Scientist: What is the target?

Colleague: It is a bacterial protein containing a polymerase nucleotidyl transferase domain, possibly represented here by that domain alone. The site combines helical surfaces with acidic residues on neighbouring strands.

Scientist: The target sequence is: MALSKDEVIRIANAFLETIRDKQNVRQAYLFGSFAKGTAKPYGDVDLAIVLASSDSSEESPFDESFRIFHEAQEYNSLLEVVCFRQEEFDQDGGAIVKKIKQEGIRLI

The starting design, a 73-residue minibinder, is: NREKAILPFAAEFAYRKAAKYSELLGIDFDDLLEKLLDKALELARELIKDPNKSDSEIQSEISSRVNRFIAQQ

Computed backbone of the complex, before any changes:
Amino acid sequence: MALSKDEVIRIANAFLETIRDKQNVRQAYLFGSFAKGTAKPYGDVDLAIVLASSDSSEESPFDESFRIFHEAQEYNSLLEVVCFRQEEFDQDGGAIVKKIKQEGIRLI
Amino acid sequence: NREKAILPFAAEFAYRKAAKYSELLGIDFDDLLEKLLDKALELARELIKDPNKSDSEIQSEISSRVNRFIAQQ
């Protein structure tokens, strides 16, 4: 059964509520095919998560990203999370960040 | 045998992400695939040495780290 954009947004928002305060999420975007309206049934739900700076982090940046990715997959196997630090998202005009800012649906 | 579970996963993930992001970003598929395969297999070989991690945890970590590598491209 194919998911609508509204259903995808609800799934993403519900997942984000489970991690929001624990993981210091600053921004979140839905991007990729669902954001563009070209999604196919059972296609990946691409979720960009912007985390606070790692300077005061108790763990390495990779530990946070890994944990969030794993939790998203357990919550709904269609969720494909890409994490960014705030400074990576703000100062880097890399291609994926540009696509997210141009085409993404902001959720937080 | 962890290698039989993890190395094929890493290669398939790298291929799938190279196809997806080369199209999304308008960059060369073969160049991206080479980079993602190298990264994913390097991670897989390092991570399978950790006896305290399950196969699914290793797969999630490979996926997360490859995605971060893509984010930096």

How do they meet?

Colleague: The binder's third helix lies along the target's Phe62, Phe66, Phe69 and His70. Its first helix offers positive charges to the target's Asp44, Asp46 and Glu80, and nonpolar contacts to Ala95 and Ile96. All the structures and binding changes here are computed, not measured.

Scientist: In the binder's third helix, Ser60 rests against the target's His70. What does Ser60Ile do?

Colleague: Predicted binding is unchanged. Isoleucine reaches the target's Phe66 as well, but the extra contact brings no clear gain, so the starting design stays.

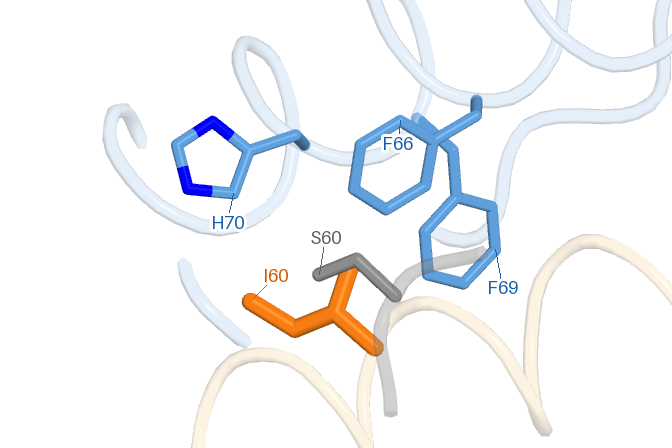
Ser60Ile beside the target's Phe66, Phe69 and His70, with the old side chain gray, the new one orange and target residues blue. These views use one predicted model apiece and draw its polar contacts as dashes; the description keeps to bonds found in a majority of the models.

Scientist: What about Ser56Lys, Glu57Met and Ser64Phe together? Ser56 grazes the target's His70 and Glu57 its Phe66, while Ser64 touches Phe66 and Phe69 and hydrogen-bonds to the backbone of Ser65 and Phe66.

Colleague: This mutant is predicted to bind more tightly and becomes the best design so far. Lys56 forms a salt bridge with the target's Glu74, Met57 leans on Phe66, and Phe64 nestles among Phe62, Ser65, Phe66 and Phe69. Covering that aromatic patch plausibly outweighs lost contacts with the target's Glu88 and Phe84, though no single swap can take the credit.

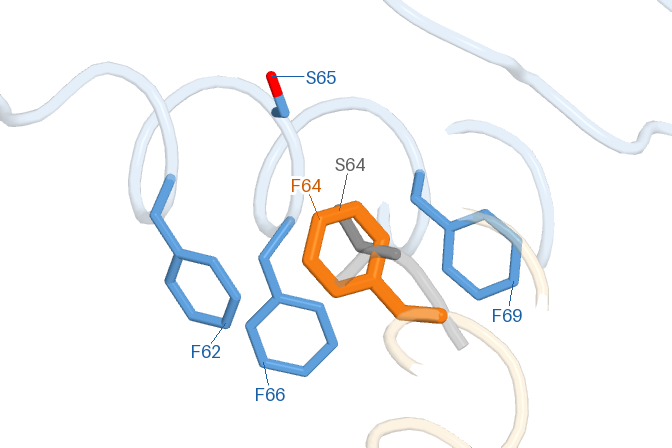
Ser64Phe among the target's Phe62, Ser65, Phe66 and Phe69.

Scientist: Ala19, in the first helix, has no lasting contact with the target. And Ala19Lys?

Colleague: It comes out level in the prediction. Lysine finds no partner either, so we keep alanine.

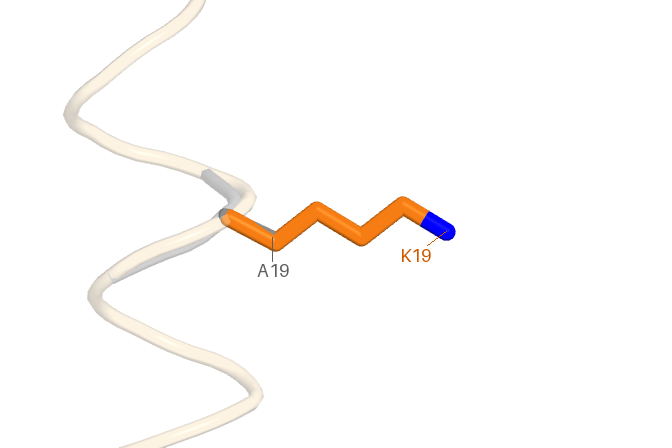
Ala19Lys, with no target residue close enough to draw.

Scientist: Lys56 pairs with the target's Glu74. What happens with Lys56Asn?

Colleague: Predicted binding holds steady. Asparagine makes no stable contact, which suggests the salt bridge contributes little. Lys56 stays.

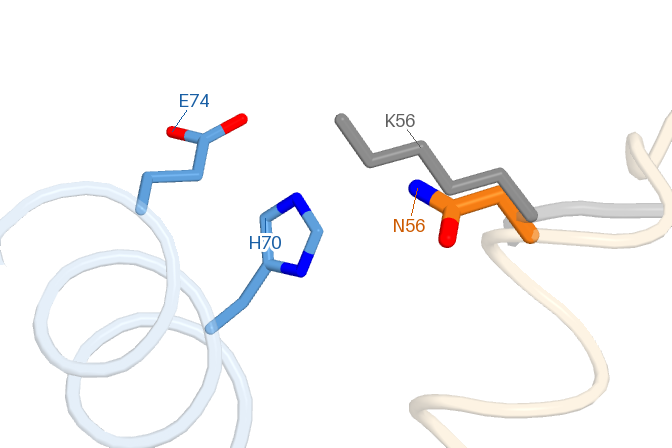
Lys56Asn near the target's His70 and Glu74.

Scientist: Arg16 has a salt bridge to the target's Asp44. How does Arg16Gln fare?

Colleague: The prediction is about the same, and arginine remains. Glutamine loses the pairing, but the binder's Lys17 and Lys20 may supply enough charge nearby.

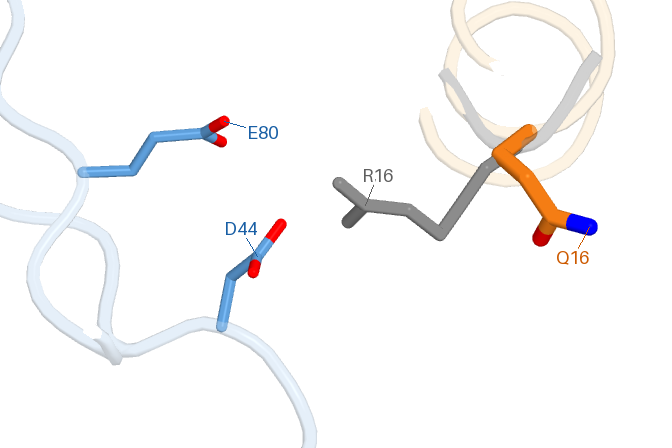
Arg16Gln near the target's Asp44 and Glu80.

Scientist: Glu61 lies against the target's Phe66. What about Glu61Asp?

Colleague: Predicted binding is unchanged, so it is not adopted. The shorter side chain still reaches Phe66, and the binder's Met57 slips off that ring without evident cost.

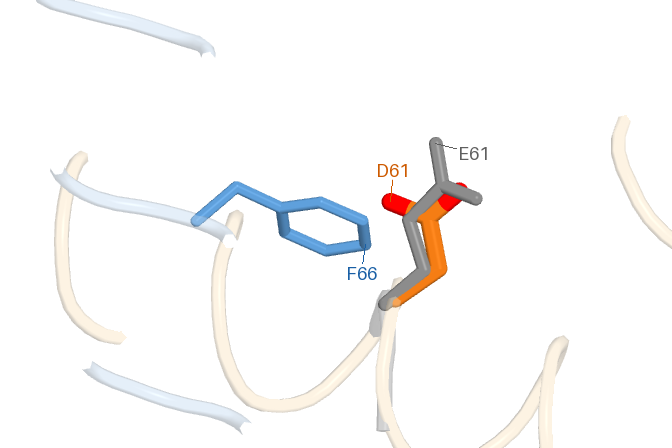
Glu61Asp beside the target's Phe66.

Scientist: Suppose we combine Arg68Val and Ala71Met. Arg68 touches the target's Phe62, and Ala71 only brushes Val82 and Ile96.

Colleague: The mutant is predicted to bind about as well, and neither swap is kept. Val68 loses contact, while Met71 settles against Val82 and Ile96. The effects might cancel, or both might be small.

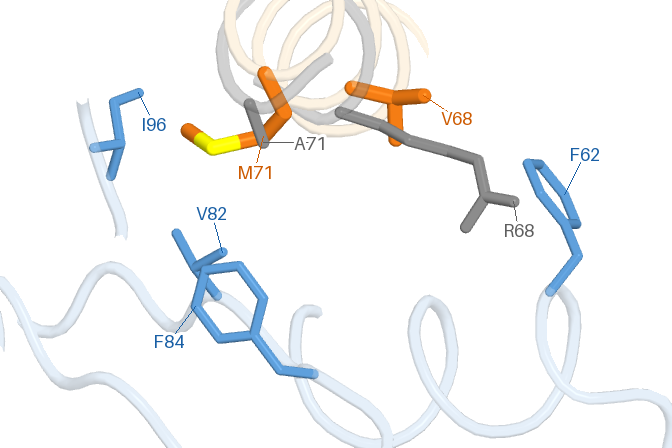
Ala71Met and Arg68Val with the target's Phe62, Val82, Phe84 and Ile96.

Scientist: And Lys20Arg, Phe64Glu and Arg65Ser together? Lys20 bridges to the target's Asp44, Asp46 and Glu80, Phe64 sits in the aromatic patch, and Arg65 touches Phe62.

Colleague: They are predicted to destabilize the complex severely and are dropped. The binder can no longer be placed reliably, so the new contacts are unknown. Putting a charged glutamate among phenylalanines is a likely culprit, but the three effects cannot be separated.

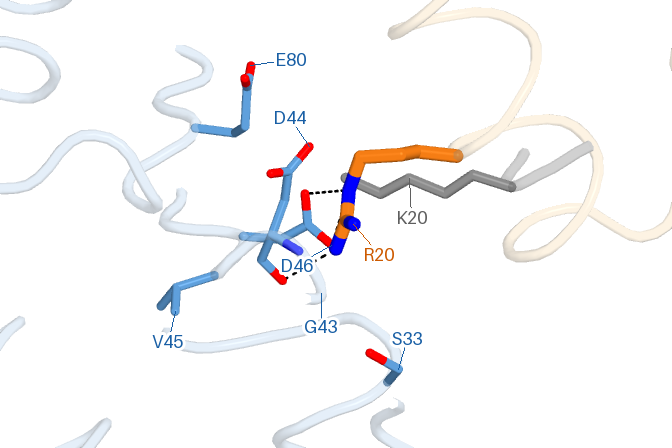
Lys20Arg with the target's Ser33, Gly43, Asp44, Val45, Asp46 and Glu80.

Scientist: Back to Arg16 and its bridge to the target's Asp44. What does Arg16Asp do?

Colleague: Predicted binding hardly moves, and we keep arginine. Aspartate has no steady partner; elsewhere, the binder's Ala71 reaches the target's Phe84 and Arg68 leaves Phe62. Tolerating even reversed charge suggests that position 16 is peripheral.

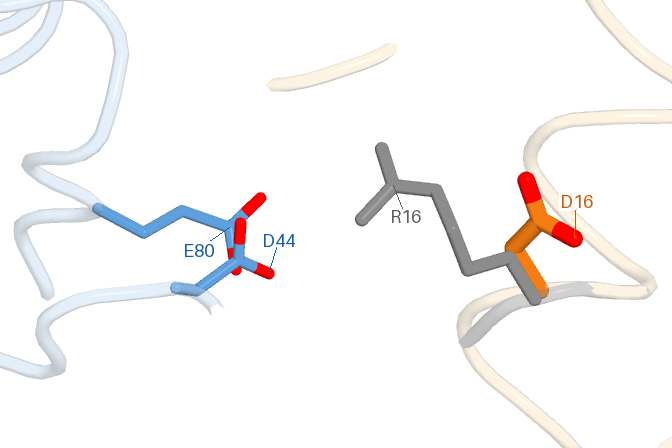
Arg16Asp near the target's Asp44 and Glu80.

Scientist: Leu24 touches the target's Gly32, in a loop, and Ser63 touches Phe69. How about Leu24Met with Ser63Lys?

Colleague: The pair comes out ahead in the prediction, giving a new best design so far. Met24 lies against the target's Phe31. Lys63 keeps the Phe69 contact and hydrogen-bonds to Gln73, as suits a long carbon chain with a polar tip. Either swap or both could be responsible.

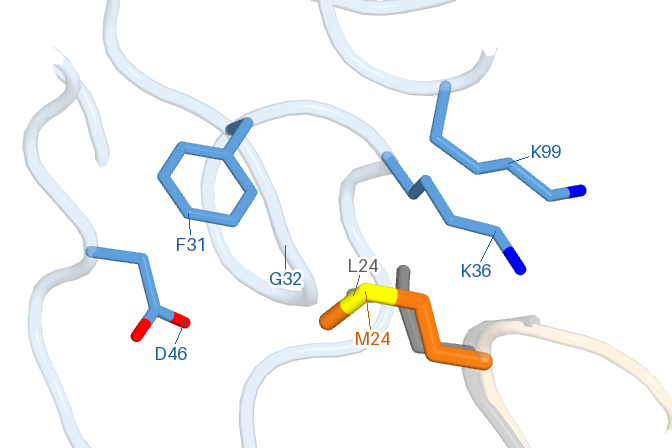
Leu24Met with the target's Phe31, Gly32, Lys36, Asp46 and Lys99.

Scientist: Phe64 contacts the target's Phe62, Ser65, Phe66 and Phe69. What happens with Phe64Leu?

Colleague: Predicted binding is sharply reduced, so phenylalanine stays. Leucine touches the same residues but probably fills the space less well than a flat ring. The interface also shifts: the binder's Met57 and Ser60 lose the target's His70, and Asn67 loses its hydrogen bond to Glu80. New bonds from Arg68 to the target's Cys83 backbone and Glu88 do not compensate.

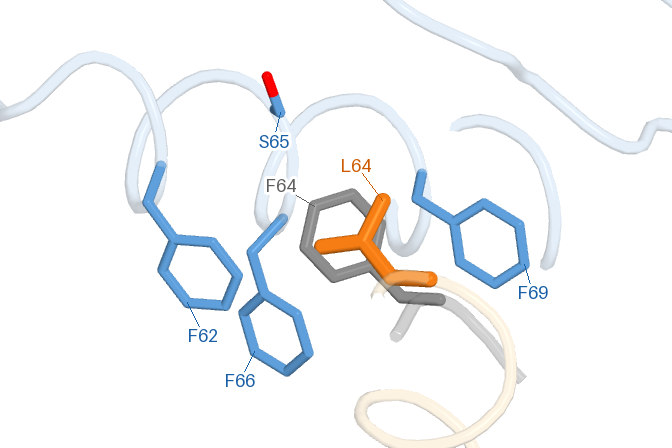
Phe64Leu among the target's Phe62, Ser65, Phe66 and Phe69.

Scientist: Arg65 rests on the target's Phe62. And Arg65Lys?

Colleague: It is predicted to bind more weakly and is set aside. Lysine still touches Phe62, so the contacts don't explain the loss. Arginine's flat guanidinium group may suit the ring better.

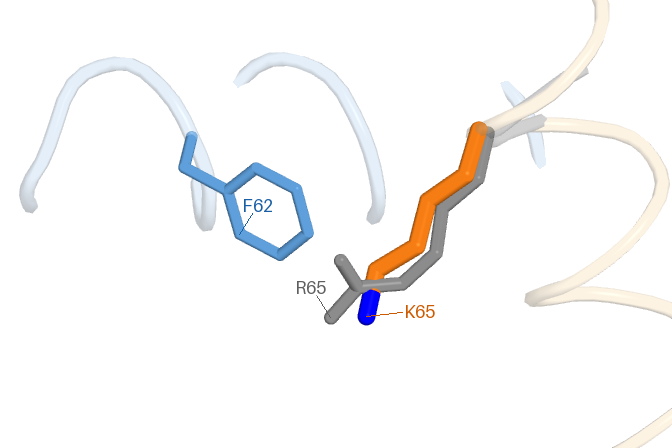
Arg65Lys beside the target's Phe62.

Scientist: In the first helix, Phe13 just skims the target's Glu80. What does Phe13Tyr do?

Colleague: That swap is predicted to stabilize the complex and joins the best design so far. Tyrosine lies against Glu80 and hydrogen-bonds to it. The added hydroxyl probably gives the carboxylate a partner that phenylalanine cannot offer.

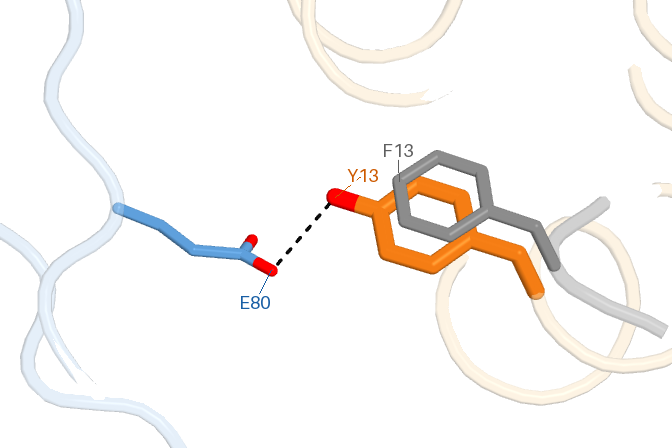
Phe13Tyr beside the target's Glu80.

Scientist: Ser60 now hydrogen-bonds to the target's His70. How does Ser60Phe fare?

Colleague: It comes out behind in the prediction, so serine remains. The ring touches the target's His70 and Gln73, but the hydrogen bond goes and the binder's Met57 loses contact with His70. Since isoleucine is tolerated in the starting design, the ring's bulk may be the trouble.

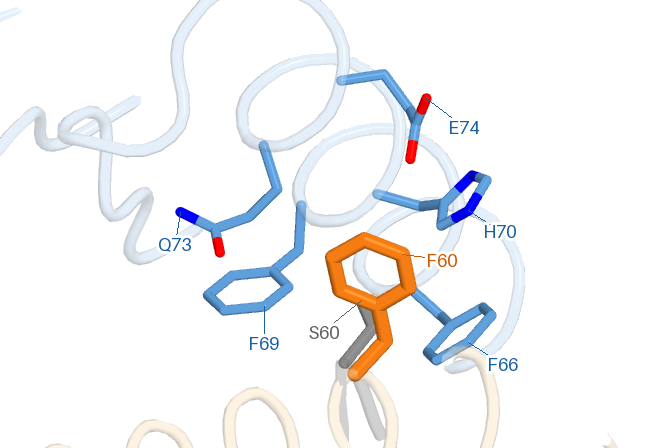
Ser60Phe with the target's Phe66, Phe69, His70, Gln73 and Glu74.

Scientist: Arg68 leans on the target's Phe62. What about Arg68His?

Colleague: Predicted binding is unchanged, and the swap is not kept. Histidine preserves the contact, so this position seems less particular than position 65.

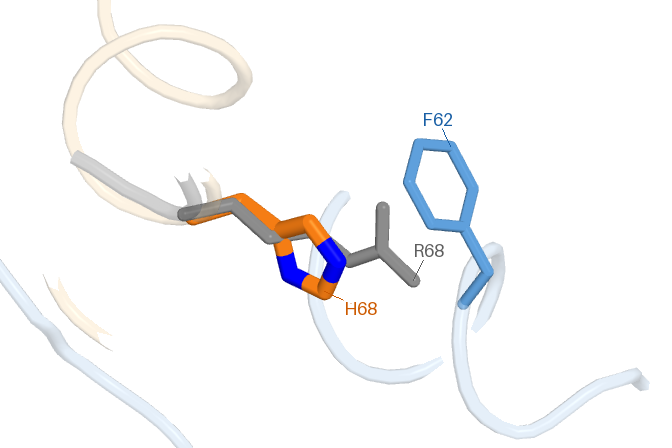
Arg68His beside the target's Phe62.

Scientist: Leu25 sits against the target's Ala95 and Ile96. What happens with Leu25Ser?

Colleague: The mutant is predicted to bind far more weakly, and leucine stays. Serine only brushes the target's Ala95, Ile96 and Lys99. Being small and polar, it probably leaves this hydrophobic spot poorly covered.

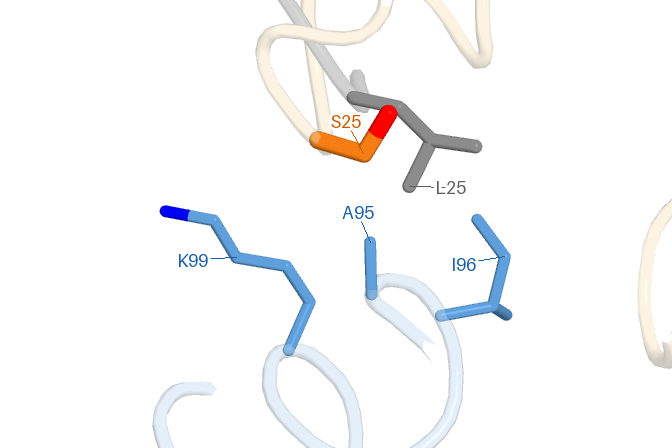
Leu25Ser near the target's Ala95, Ile96 and Lys99.

Scientist: Asn67 hydrogen-bonds to the target's Glu80. And Asn67Val?

Colleague: Predicted binding is greatly improved, making this the best design so far. Valine fits against the target's Phe69 and Glu80. The binder's Lys20 gains a salt bridge to Glu80 and closer contact with Asp44, and Lys17 moves against Glu80, although Arg16 loses its bridge and Tyr13 keeps only its hydrogen bond. Valine likely suits the neighbouring ring while leaving the carboxylate to the lysines.

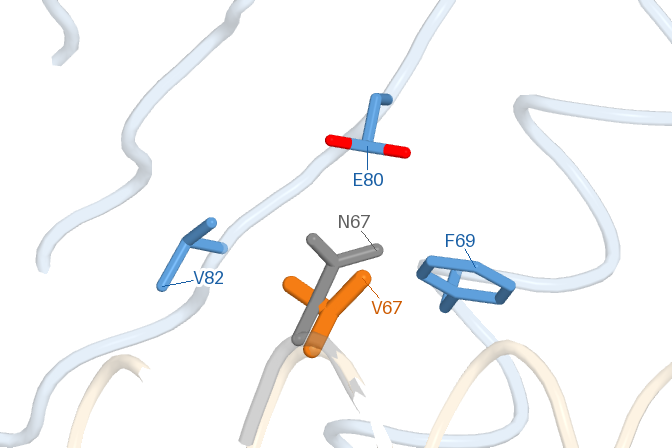
Asn67Val with the target's Phe69, Glu80 and Val82.

Scientist: Lys63 touches the target's Phe69 and hydrogen-bonds to Gln73. What does Lys63Leu do?

Colleague: It falls far behind in the prediction, so we keep lysine. Leucine retains Phe69 but cannot bond to Gln73. The binder's Val67 also loses Phe69, and Lys17 no longer lies so close to the target's Glu80. Lysine's polar tip may help hold the helix in position.

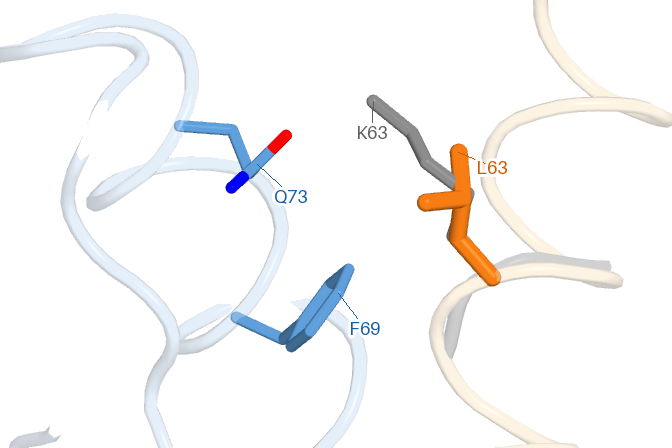
Lys63Leu beside the target's Phe69 and Gln73.

Scientist: Returning to Phe64, among the target's Phe62, Ser65, Phe66 and Phe69, how does Phe64Met fare?

Colleague: It is predicted to destabilize the complex strongly and is dropped. Methionine reaches the phenylalanines but not Ser65, while the binder's Arg68 leaves Phe62 and Lys17 loosens against Glu80. As with leucine, hydrophobicity alone seems a poor substitute for the ring.

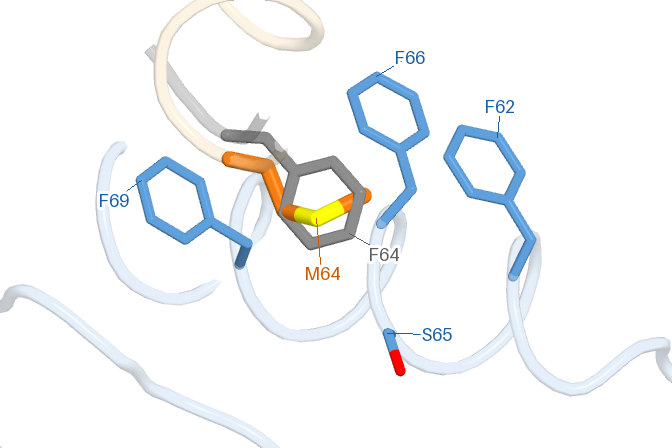
Phe64Met among the target's Phe62, Ser65, Phe66 and Phe69.

Scientist: Which design is best overall?

Colleague: The one carrying Phe13Tyr, Leu24Met, Ser56Lys, Glu57Met, Ser63Lys, Ser64Phe and Asn67Val. It is predicted to bind far more tightly than the start, with a confidently modelled interface. Its sequence is: NREKAILPFAAEYAYRKAAKYSEMLGIDFDDLLEKLLDKALELARELIKDPNKSDKMIQSEIKFRVVRFIAQQ

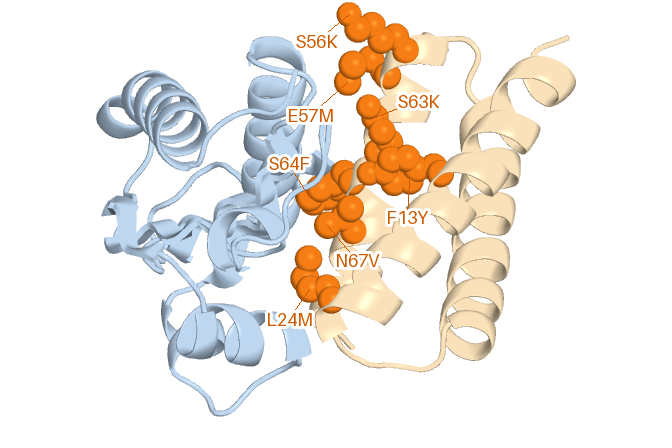
The final complex, with the target pale blue, the binder pale orange and side chains that differ from the start as orange spheres.

Scientist: So what does this target want from a binder?

Colleague: Along the binder's third helix, the predictions favor phenylalanine at 64 in the target's aromatic patch, arginine at 65 against Phe62, lysine at 63 reaching Gln73, and valine at 67 between Phe69 and Glu80. Along the first helix, they favor leucine at 25 against Ala95 and Ile96, and tyrosine at 13 bonding to Glu80. Lys17 and Lys20 meet the target's acidic residues, though neither is tested alone. Positions 16, 19, 56, 61 and 68 tolerate the swaps tried. The predictions argue against replacing the ring at 64, a bulky ring at 60, lysine at 65, losing the polar tip at 63, and a small polar side chain at 25.